# A helical minibinder against a bacterial EIIA protein

The surface covered by the binder was a patch of loops and helices on the EIIA component of the bacterial ascorbate-specific phosphotransferase system. It combined leucine and methionine side chains with tyrosines, histidines and exposed backbone. A 90-residue minibinder lay across it, making contact mainly through its second helix.

Target sequence, possibly one domain of the protein: MLLQDILDNHLTSYHTSFSTWQEAIQGCGETLIQEGFIDERYVEAIIQCVTEYGPYIVLVKDVAMPHSTLGAEGVYKTGIGFMKVETPVVFDEHDREKDARLFFTLAAVNSDQHLENMMQLSELLMNEEIVRDLLEVQNDDDLRKVIEKYN

Starting binder: MTIEEIIEIAREAFEEARERIKEEGDSEQDRFRFRILLRVLYSLALHELYMAYREEREERGVDEEAEREFRRALERLEEMFEEALEEAEQ

In silico complex, binder last:
Amino acid sequence: MLLQDILDNHLTSYHTSFSTWQEAIQGCGETLIQEGFIDERYVEAIIQCVTEYGPYIVLVKDVAMPHSTLGAEGVYKTGIGFMKVETPVVFDEHDREKDARLFFTLAAVNSDQHLENMMQLSELLMNEEIVRDLLEVQNDDDLRKVIEKYN
Amino acid sequence: MTIEEIIEIAREAFEEARERIKEEGDSEQDRFRFRILLRVLYSLALHELYMAYREEREERGVDEEAEREFRRALERLEEMFEEALEEAEQ
């Protein structure tokens, strides 16, 4: 189960707020860097992509999946990180449907594994009840309760 | 994959999604799921287009015609996505 793998790999983080979306993207990369999945180049590439192409990473209101379209530079292991932010991160002041509180950061060493990440994440997010429950998570204990509820 | 191949695969995927939207009703839960599906399809195709263009650029250098082809592909992908999204919203 994706959420269990994220928890077992120590790829969760929780924050009250960020001043900018760039800082939020830096934040969502922190555990992935600490655990050796990526380095700072990958985080910078995501910020570059969002700056150039807009917030394509936002799937629906409240949910973003940070990833780079510039390839796998700075990626050493494939995985997905999870970050929860209590105050919505604003990507576009003129389009608040692009606000996000749940961040699933996708790291993949190649295109096939990127597709696998996307498929796993999409399967999770298609259950609207899980998304609603994840919006209430504030720590790993809360996340474990969500995992138990949907196992 | 080439840019042309990526666009053809995306076209087929969006057409299949649109057929399922027509067949499976339009409850709020169904519309939420279809919005997720459509955005995932768009994101995957966008990623593949950029990878294909970057690879071509690394092999052959900067080329105005290749850049125009890439930008046209981005426009076509966005059109396919927007058409499917409109249909999901009814």
């Amino acid at each position: 189960m994706l959420l269990q793998d994220i928890l077992d790999n120590h790829l969760t983080s929780y924050h009250t707020s960020f001043s900018t979306w760039q800082e939020a993207i830096q934040g969502c990369g922190e555990t992935l860097i600490q655990e050796g999945f990526i380095d700072e180049r990958y985080v910078e590439a995501i910020i570059q992509c969002v700056t150039e192409y807009g917030p394509y990473i936002v799937l629906v209101k409240d949910v973003a999946m940070p990833h780079s379209t510039l390839g796998a530079e700075g990626v050493y292991k494939t995985g997905i990180g999870f970050m929860k932010v209590e105050t919505p991160v604003v990507f576009d002041e003129h389009d608040r449907e692009k606000d996000a509180r749940l961040f699933f950061t996708l790291a993949a060493v190649n295109s096939d594994q990127h597709l696998e990440n996307m498929m796993q994440l999409s399967e999770l997010l298609m259950n609207e009840e899980i998304v609603r429950d994840l919006l209430e998570v504030q720590n790993d204990d809360d996340l474990r309760k969500v995992i138990e509820k949907y196992n | 994959m080439t840019i042309e191949e990526i666009i053809e695969i995306a076209r087929e995927a969006f057409e299949e999604a649109r057929e399922r939207i027509k067949e499976e009703g339009d409850s709020e839960q169904d519309r939420f799921r279809f919005r997720i599906l459509l955005r995932v399809l768009y994101s995957l195709a966008l990623h593949e287009l950029y990878m294909a263009y970057r690879e071509e650029r690394e092999e052959r250098g900067v080329d105005e015609e290749a850049e125009r082809e890439f930008r046209r592909a981005l426009e076509r992908l966005e059109e396919m996505f927007e058409e499917a999204l409109e249909e999901a919203e009814q």

All complexes were modeled, and the binding outcomes were predictions drawn from them, not measurements. Each variant was built on and compared with the parent sequence, the best design up to that point. Mutations always refer to the binder.

## The flanks of binder helix 2

Consider Glu48Asn, which tended to leave predicted binding alone. The glutamate had only grazed target Ser111, and the asparagine found no lasting partner. The negative charge seemed dispensable at this edge, and the parent was kept.

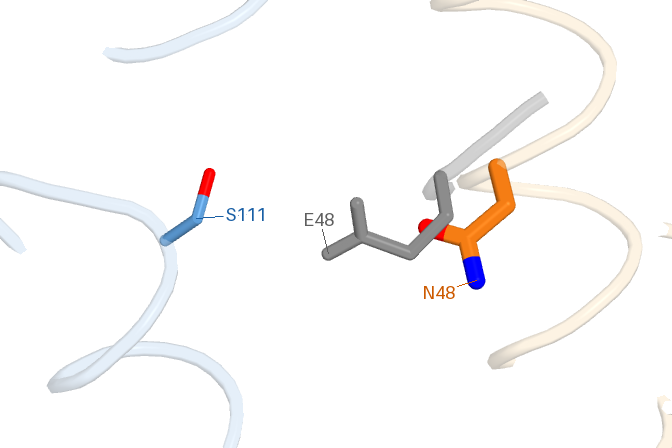
Glu48Asn beside target Ser111, with the old side chain in gray, the new one in orange and target residues in blue. The close-ups each come from a single predicted structure, whose polar contacts are dashed; the text follows the consensus of the predictions, so the two can differ.

The variant combining Leu44Glu, Tyr50Leu and Arg54Lys was judged detrimental to predicted binding and was dropped. In the parent, Leu44 lay against target Leu115 and Met118, Tyr50 met target Tyr53, Thr69 and Leu70, and Arg54 hydrogen-bonded to the target's Leu70 backbone. The variant could not be placed reliably. A carboxylate against nonpolar side chains was a plausible cause, though none of the mutations was tested alone.

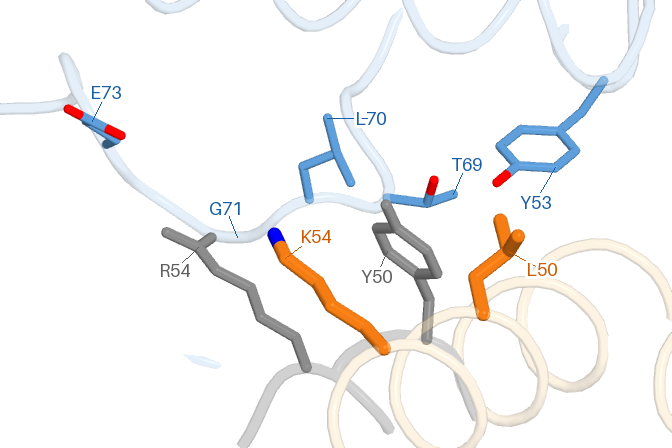
Tyr50Leu and Arg54Lys near target Tyr53, Thr69, Leu70, Gly71 and Glu73.

With Arg39Gln, Glu48Leu and Arg54Phe, predicted binding stayed put. Gln39 removed a positive charge near target Lys98 and hydrogen-bonded to the target's Leu59 backbone. Phe54 still touched target Leu70 but could not form the arginine's hydrogen bond, while Leu48 made no stable contact. Gain and loss may have cancelled, and the parent stood.

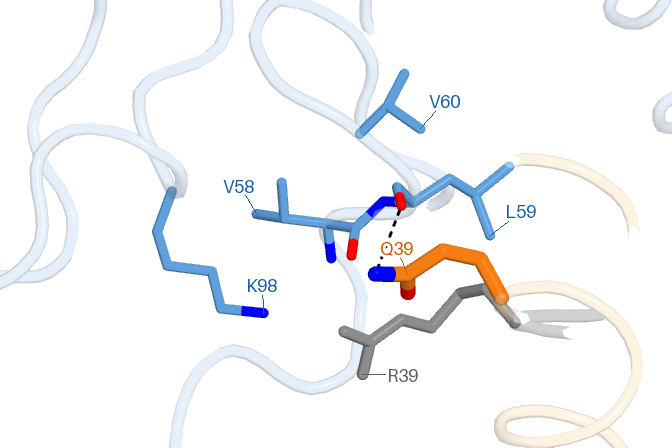
Arg39Gln near target Val58, Leu59, Val60 and Lys98.

## Target His67 and the neighboring nonpolar surface

Per the model, Ser43Asn probably enhanced recognition of the target. The serine had scarcely reached target Tyr56, Met65 and Met118. The longer asparagine settled against Met65, His67 and Met118 and hydrogen-bonded to His67, apparently filling space while satisfying a polar partner. Elsewhere, binder Arg71 gained a salt bridge to target Glu52 and contact with Tyr53, while binder His47 lost touch with target His114. This variant became the parent.

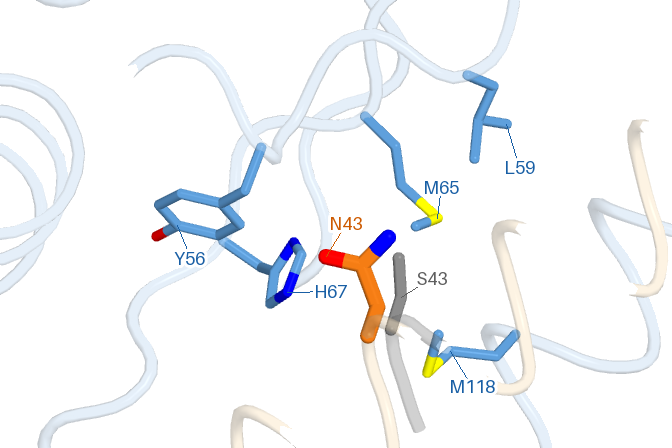
Ser43Asn among target Tyr56, Leu59, Met65, His67 and Met118.

The next variant carried Ile36Thr and Leu74Gln, and the computed verdict was strongly destabilizing for binding. Ile36 had rested on target Val60, Ser122 and Met126, and Leu74, in helix 3, on target Tyr53. No dependable pose emerged, and the pair was discarded. Both mutations made nonpolar contacts more polar, so either could have been responsible.

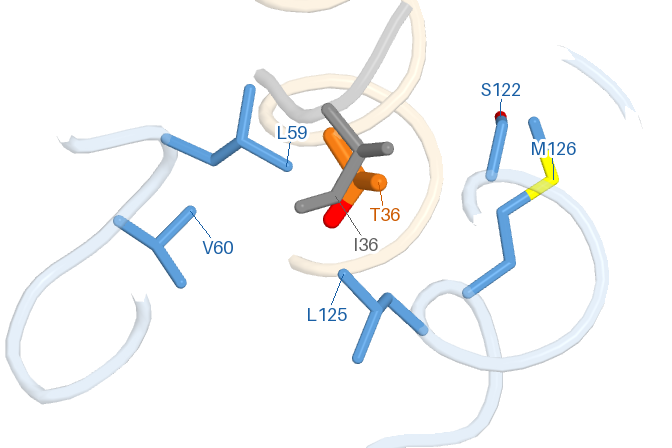
Ile36Thr near target Leu59, Val60, Ser122, Leu125 and Met126.

After His47Ile, predicted affinity held. The histidine had only brushed target Thr69 and Ser111, whereas isoleucine lay against His67, Thr69, His114 and Met118. The wider contact brought no clear benefit, so the parent retained His47.

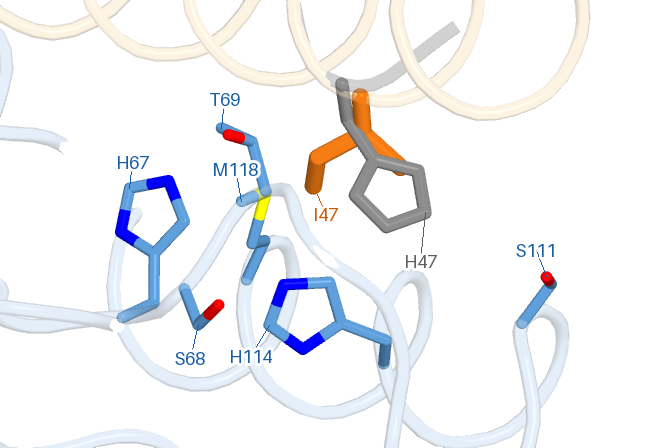
His47Ile near target His67, Thr69, Ser111, His114 and Met118.

## Beside target Leu59 and Val60

Consider next Arg39Asn, Met51Asp and Phe81Lys, which together tended to improve predicted binding. Arg39 had hydrogen-bonded to the target's Val58 backbone but sat near the like-charged Lys98. Neutral Asn39 bonded to the Leu59 backbone instead and still touched that leucine. Binder positions 51 and 81 had lacked steady partners; now Asp51 grazed target Ser111, and Lys81 brought a new positive charge near Lys98. Binder Phe32 and Arg71 lost contact with target Met126 and Tyr53, respectively.

Charge relief at position 39 was an incomplete explanation, given Lys81 and the earlier neutral variant containing Gln39. All three mutations entered the parent, with no individual credit.

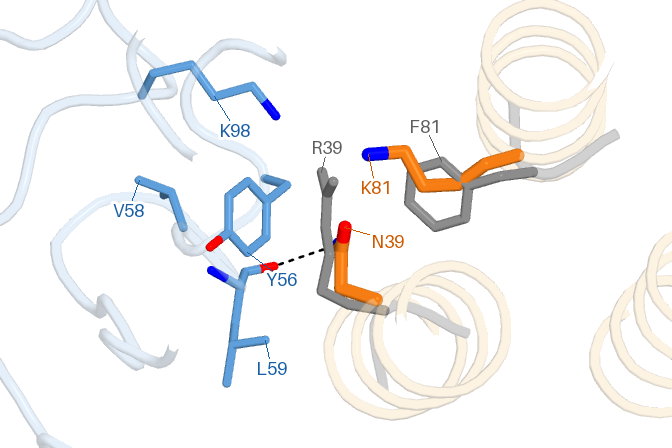
Arg39Asn and Phe81Lys near target Tyr56, Val58, Leu59 and Lys98.

The Arg35Lys variant was judged inconsequential for predicted binding and was not retained. Both side chains leaned on target Val60, suggesting that either long, positively charged residue could serve.

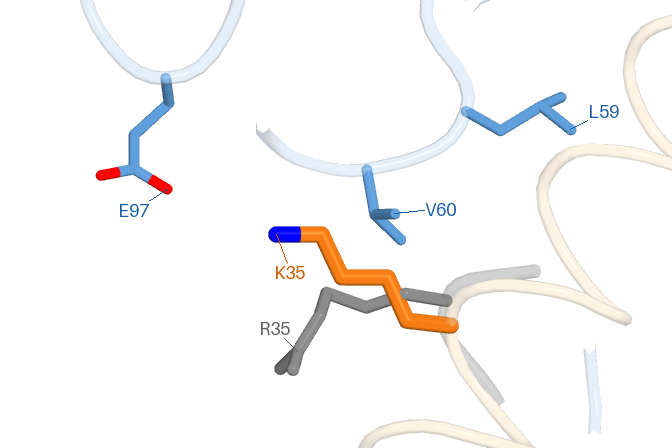
Arg35Lys near target Leu59, Val60 and Glu97.

With Val40Ala, predicted binding went down. Valine and alanine alike made only glancing contact with target Leu59, Met118 and Ser122, so the contacts did not explain the loss. The smaller alanine may have left a gap, and Val40 stayed.

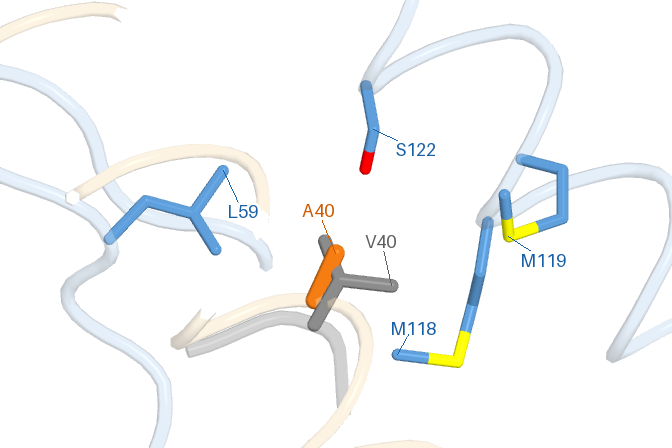
Val40Ala facing target Leu59, Met118, Met119 and Ser122.

## Around target Tyr53, Tyr56 and Thr69

According to the model, Tyr50His probably enhanced recognition. The tyrosine had hydrogen-bonded to target Tyr53 and also touched Thr69 and Leu70. Histidine gave up Leu70, stayed against Tyr53 and Thr69, and bonded to Thr69 instead, while binder Val40 closed in on target Leu59. The smaller polar ring may have let the helix seat better. His50 was carried forward.

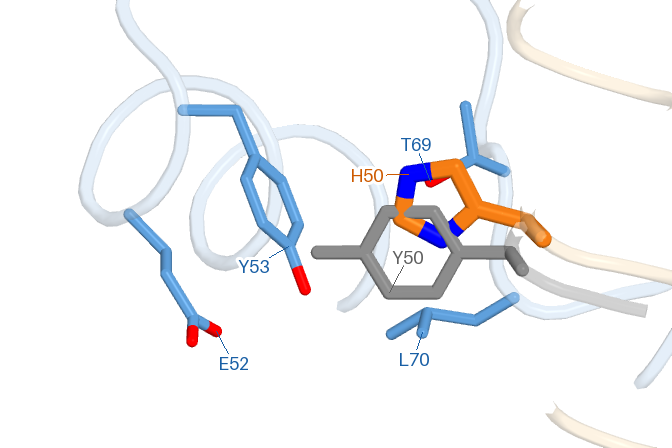
Tyr50His near target Glu52, Tyr53, Thr69 and Leu70.

Another variant paired Ile36Lys with Asn43Arg, and the predicted effect on binding was strongly destabilizing. In the parent, Ile36 met target Val60, Leu125 and Met126, and Asn43 hydrogen-bonded to target His67 and the Tyr56 backbone. The variant had no trustworthy bound position and was abandoned. Charge on a nonpolar patch and bulk in a close-fitting polar site were both plausible causes.

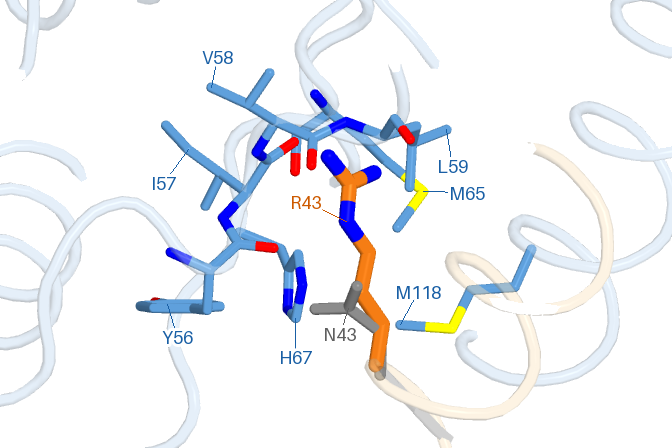
Asn43Arg, with the variant laid onto the earlier design's pose, near target Tyr56, Leu59, Met65, His67 and Met118.

As a result of Asn39Arg, Tyr42Arg and Leu74Lys, predicted affinity decreased sharply. Arg39 kept the bond to the target's Leu59 backbone but returned a positive charge to the vicinity of Lys98. Arg42 bonded to the backbone of target Tyr56, which Tyr42 had hardly reached. Lys74 kept the contact with target Tyr53 and added a salt bridge to Glu52. However, binder Asn43 lost its hydrogen bonds to Tyr56 and His67, and binder Asp51 lost one to target Ser111. The new interactions apparently failed to compensate, and the parent was kept.

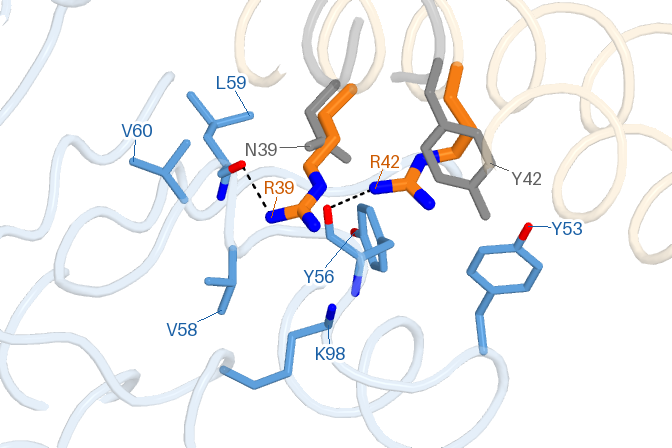
Asn39Arg and Tyr42Arg near target Tyr53, Tyr56, Val58, Leu59, Val60 and Lys98.

Consider Tyr42Arg alone, which tended to worsen predicted binding. Arginine again replaced a faint contact with a hydrogen bond to the target's Tyr56 backbone. Yet binder Asn43 lost its bond to target His67, and binder Ile36 drew away from target Leu125. The new bond seemed to come at the expense of more useful contacts, so Tyr42 remained. The loss was smaller than with the triple mutation, suggesting that the other changes there had added to it.

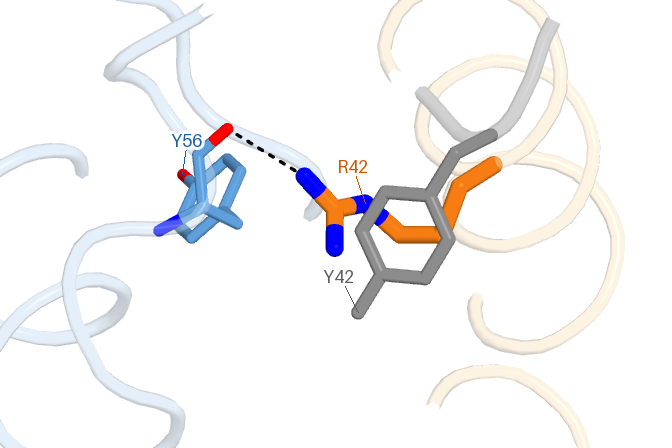
Tyr42Arg beside target Tyr56.

## Along target His114 to Glu128

The Leu37Val variant was judged inconsequential for predicted binding. Both residues touched target Met126, and binder His50 gained a hydrogen bond to target Tyr53. A shorter nonpolar side chain appeared sufficient but no better, so Leu37 stayed.

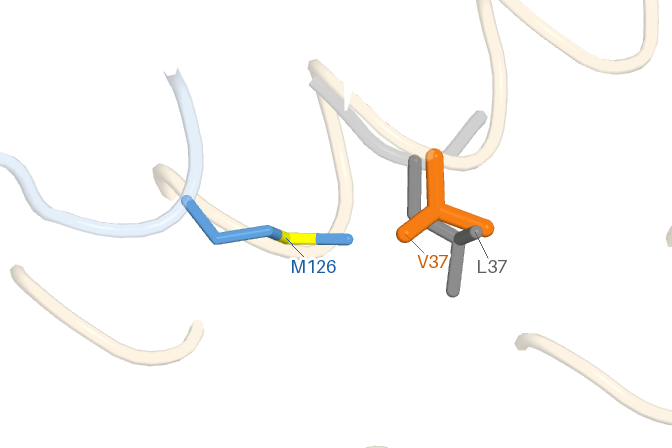
Leu37Val beside target Met126.

With Val40Met and Leu46Tyr, predicted binding went down. Met40 extended the valine's contacts with target Leu59 and Ser122 to Met65, Met118 and Leu121, while Tyr46, like the leucine, met target Tyr56 and Thr69. Binder Asn43 lost its hydrogen bond to His67 and its close contact with His67 and Met118. One or both larger residues may have crowded it out, and neither was kept.

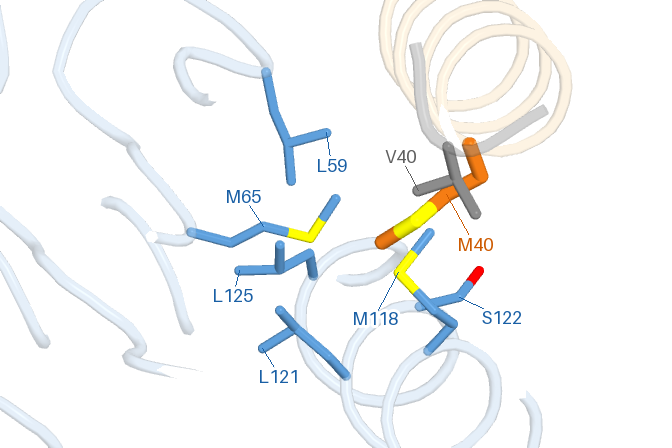
Val40Met among target Leu59, Met65, Met118, Leu121, Ser122 and Leu125.

Per the model, Glu28Asp probably left recognition intact. The glutamate had only skimmed target Glu128, and the shorter aspartate made no lasting contact. The position seemed peripheral, and the parent was unchanged.

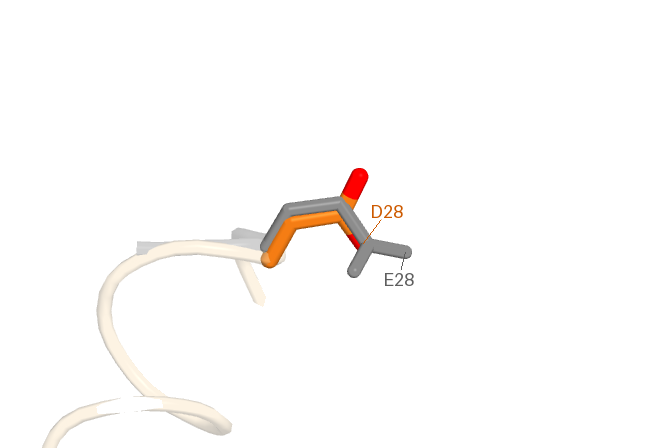
Glu28Asp, with no target residue close enough to be drawn.

A further variant joined Arg33Lys with His47Ile, and the computed verdict was stabilizing for binding. Lys33 touched target Met126 as the arginine had. His47 had met target His114, whereas Ile47 also reached His67 and Met118, and binder Val40 gained contact with Met118. Fuller nonpolar contact may have helped, but His47Ile alone had been neutral in an earlier parent, so the gain could have depended on Lys33 or on the intervening mutations. Both were retained.

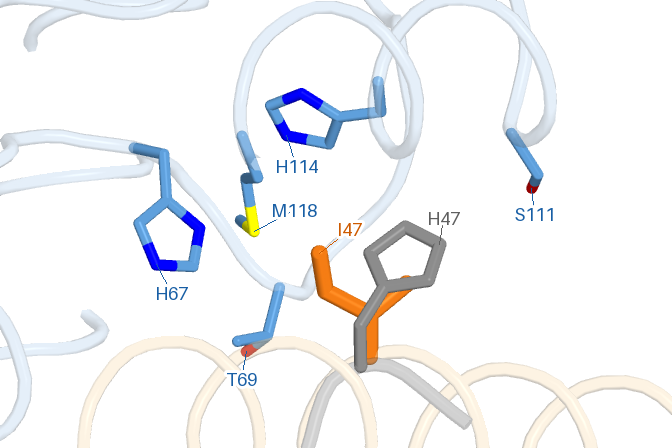
His47Ile near target His67, Thr69, Ser111, His114 and Met118.

## The interface as a whole

That variant was the best overall, with a confidently modeled interface and predicted binding far better than at the start. It carried Arg33Lys, Arg39Asn, Ser43Asn, His47Ile, Tyr50His, Met51Asp and Phe81Lys.

Final binder: MTIEEIIEIAREAFEEARERIKEEGDSEQDRFKFRILLNVLYNLALIELHDAYREEREERGVDEEAEREFRRALERLEEMKEEALEEAEQ

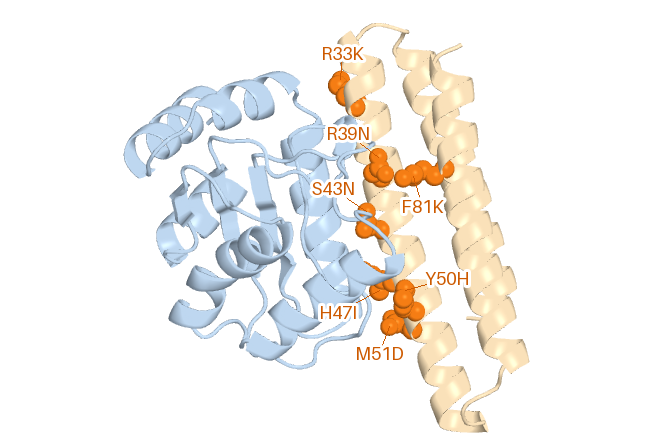
The final complex, with the target in pale blue, the binder in pale orange and side chains that differ from the start as orange spheres.

The predictions favored a nonpolar face on helix 2. Binder Phe32, Ile36 and Leu37 gathered around target Met126, and Val40, Leu44 and Ile47 around target Met118. Position 40 appeared to need a moderate size, since alanine fared worse, as did a variant containing methionine.

They also favored compact polar side chains at specific sites. The clearest cases were binder Asn43, bonded to target His67 and the Tyr56 backbone, and binder His50, bonded to target Thr69. With less direct evidence, neutral Asn39 suited the target's Leu59 backbone near Lys98. At the margins, binder Arg54 bonded to the target's Thr69 and Leu70 backbone, Arg71 paired with target Glu52, and Leu74 rested on target Tyr53. Binder positions 28, 35, 37 and 48 tolerated the substitutions tried.

The predictions disfavored arginine at binder position 42 and, though only in combined mutations, polar or charged residues at 36, 44 and 74. Above all, they argued against disturbing Asn43: every variant that lost its bond to target His67 was predicted to bind worse, whatever contacts it gained.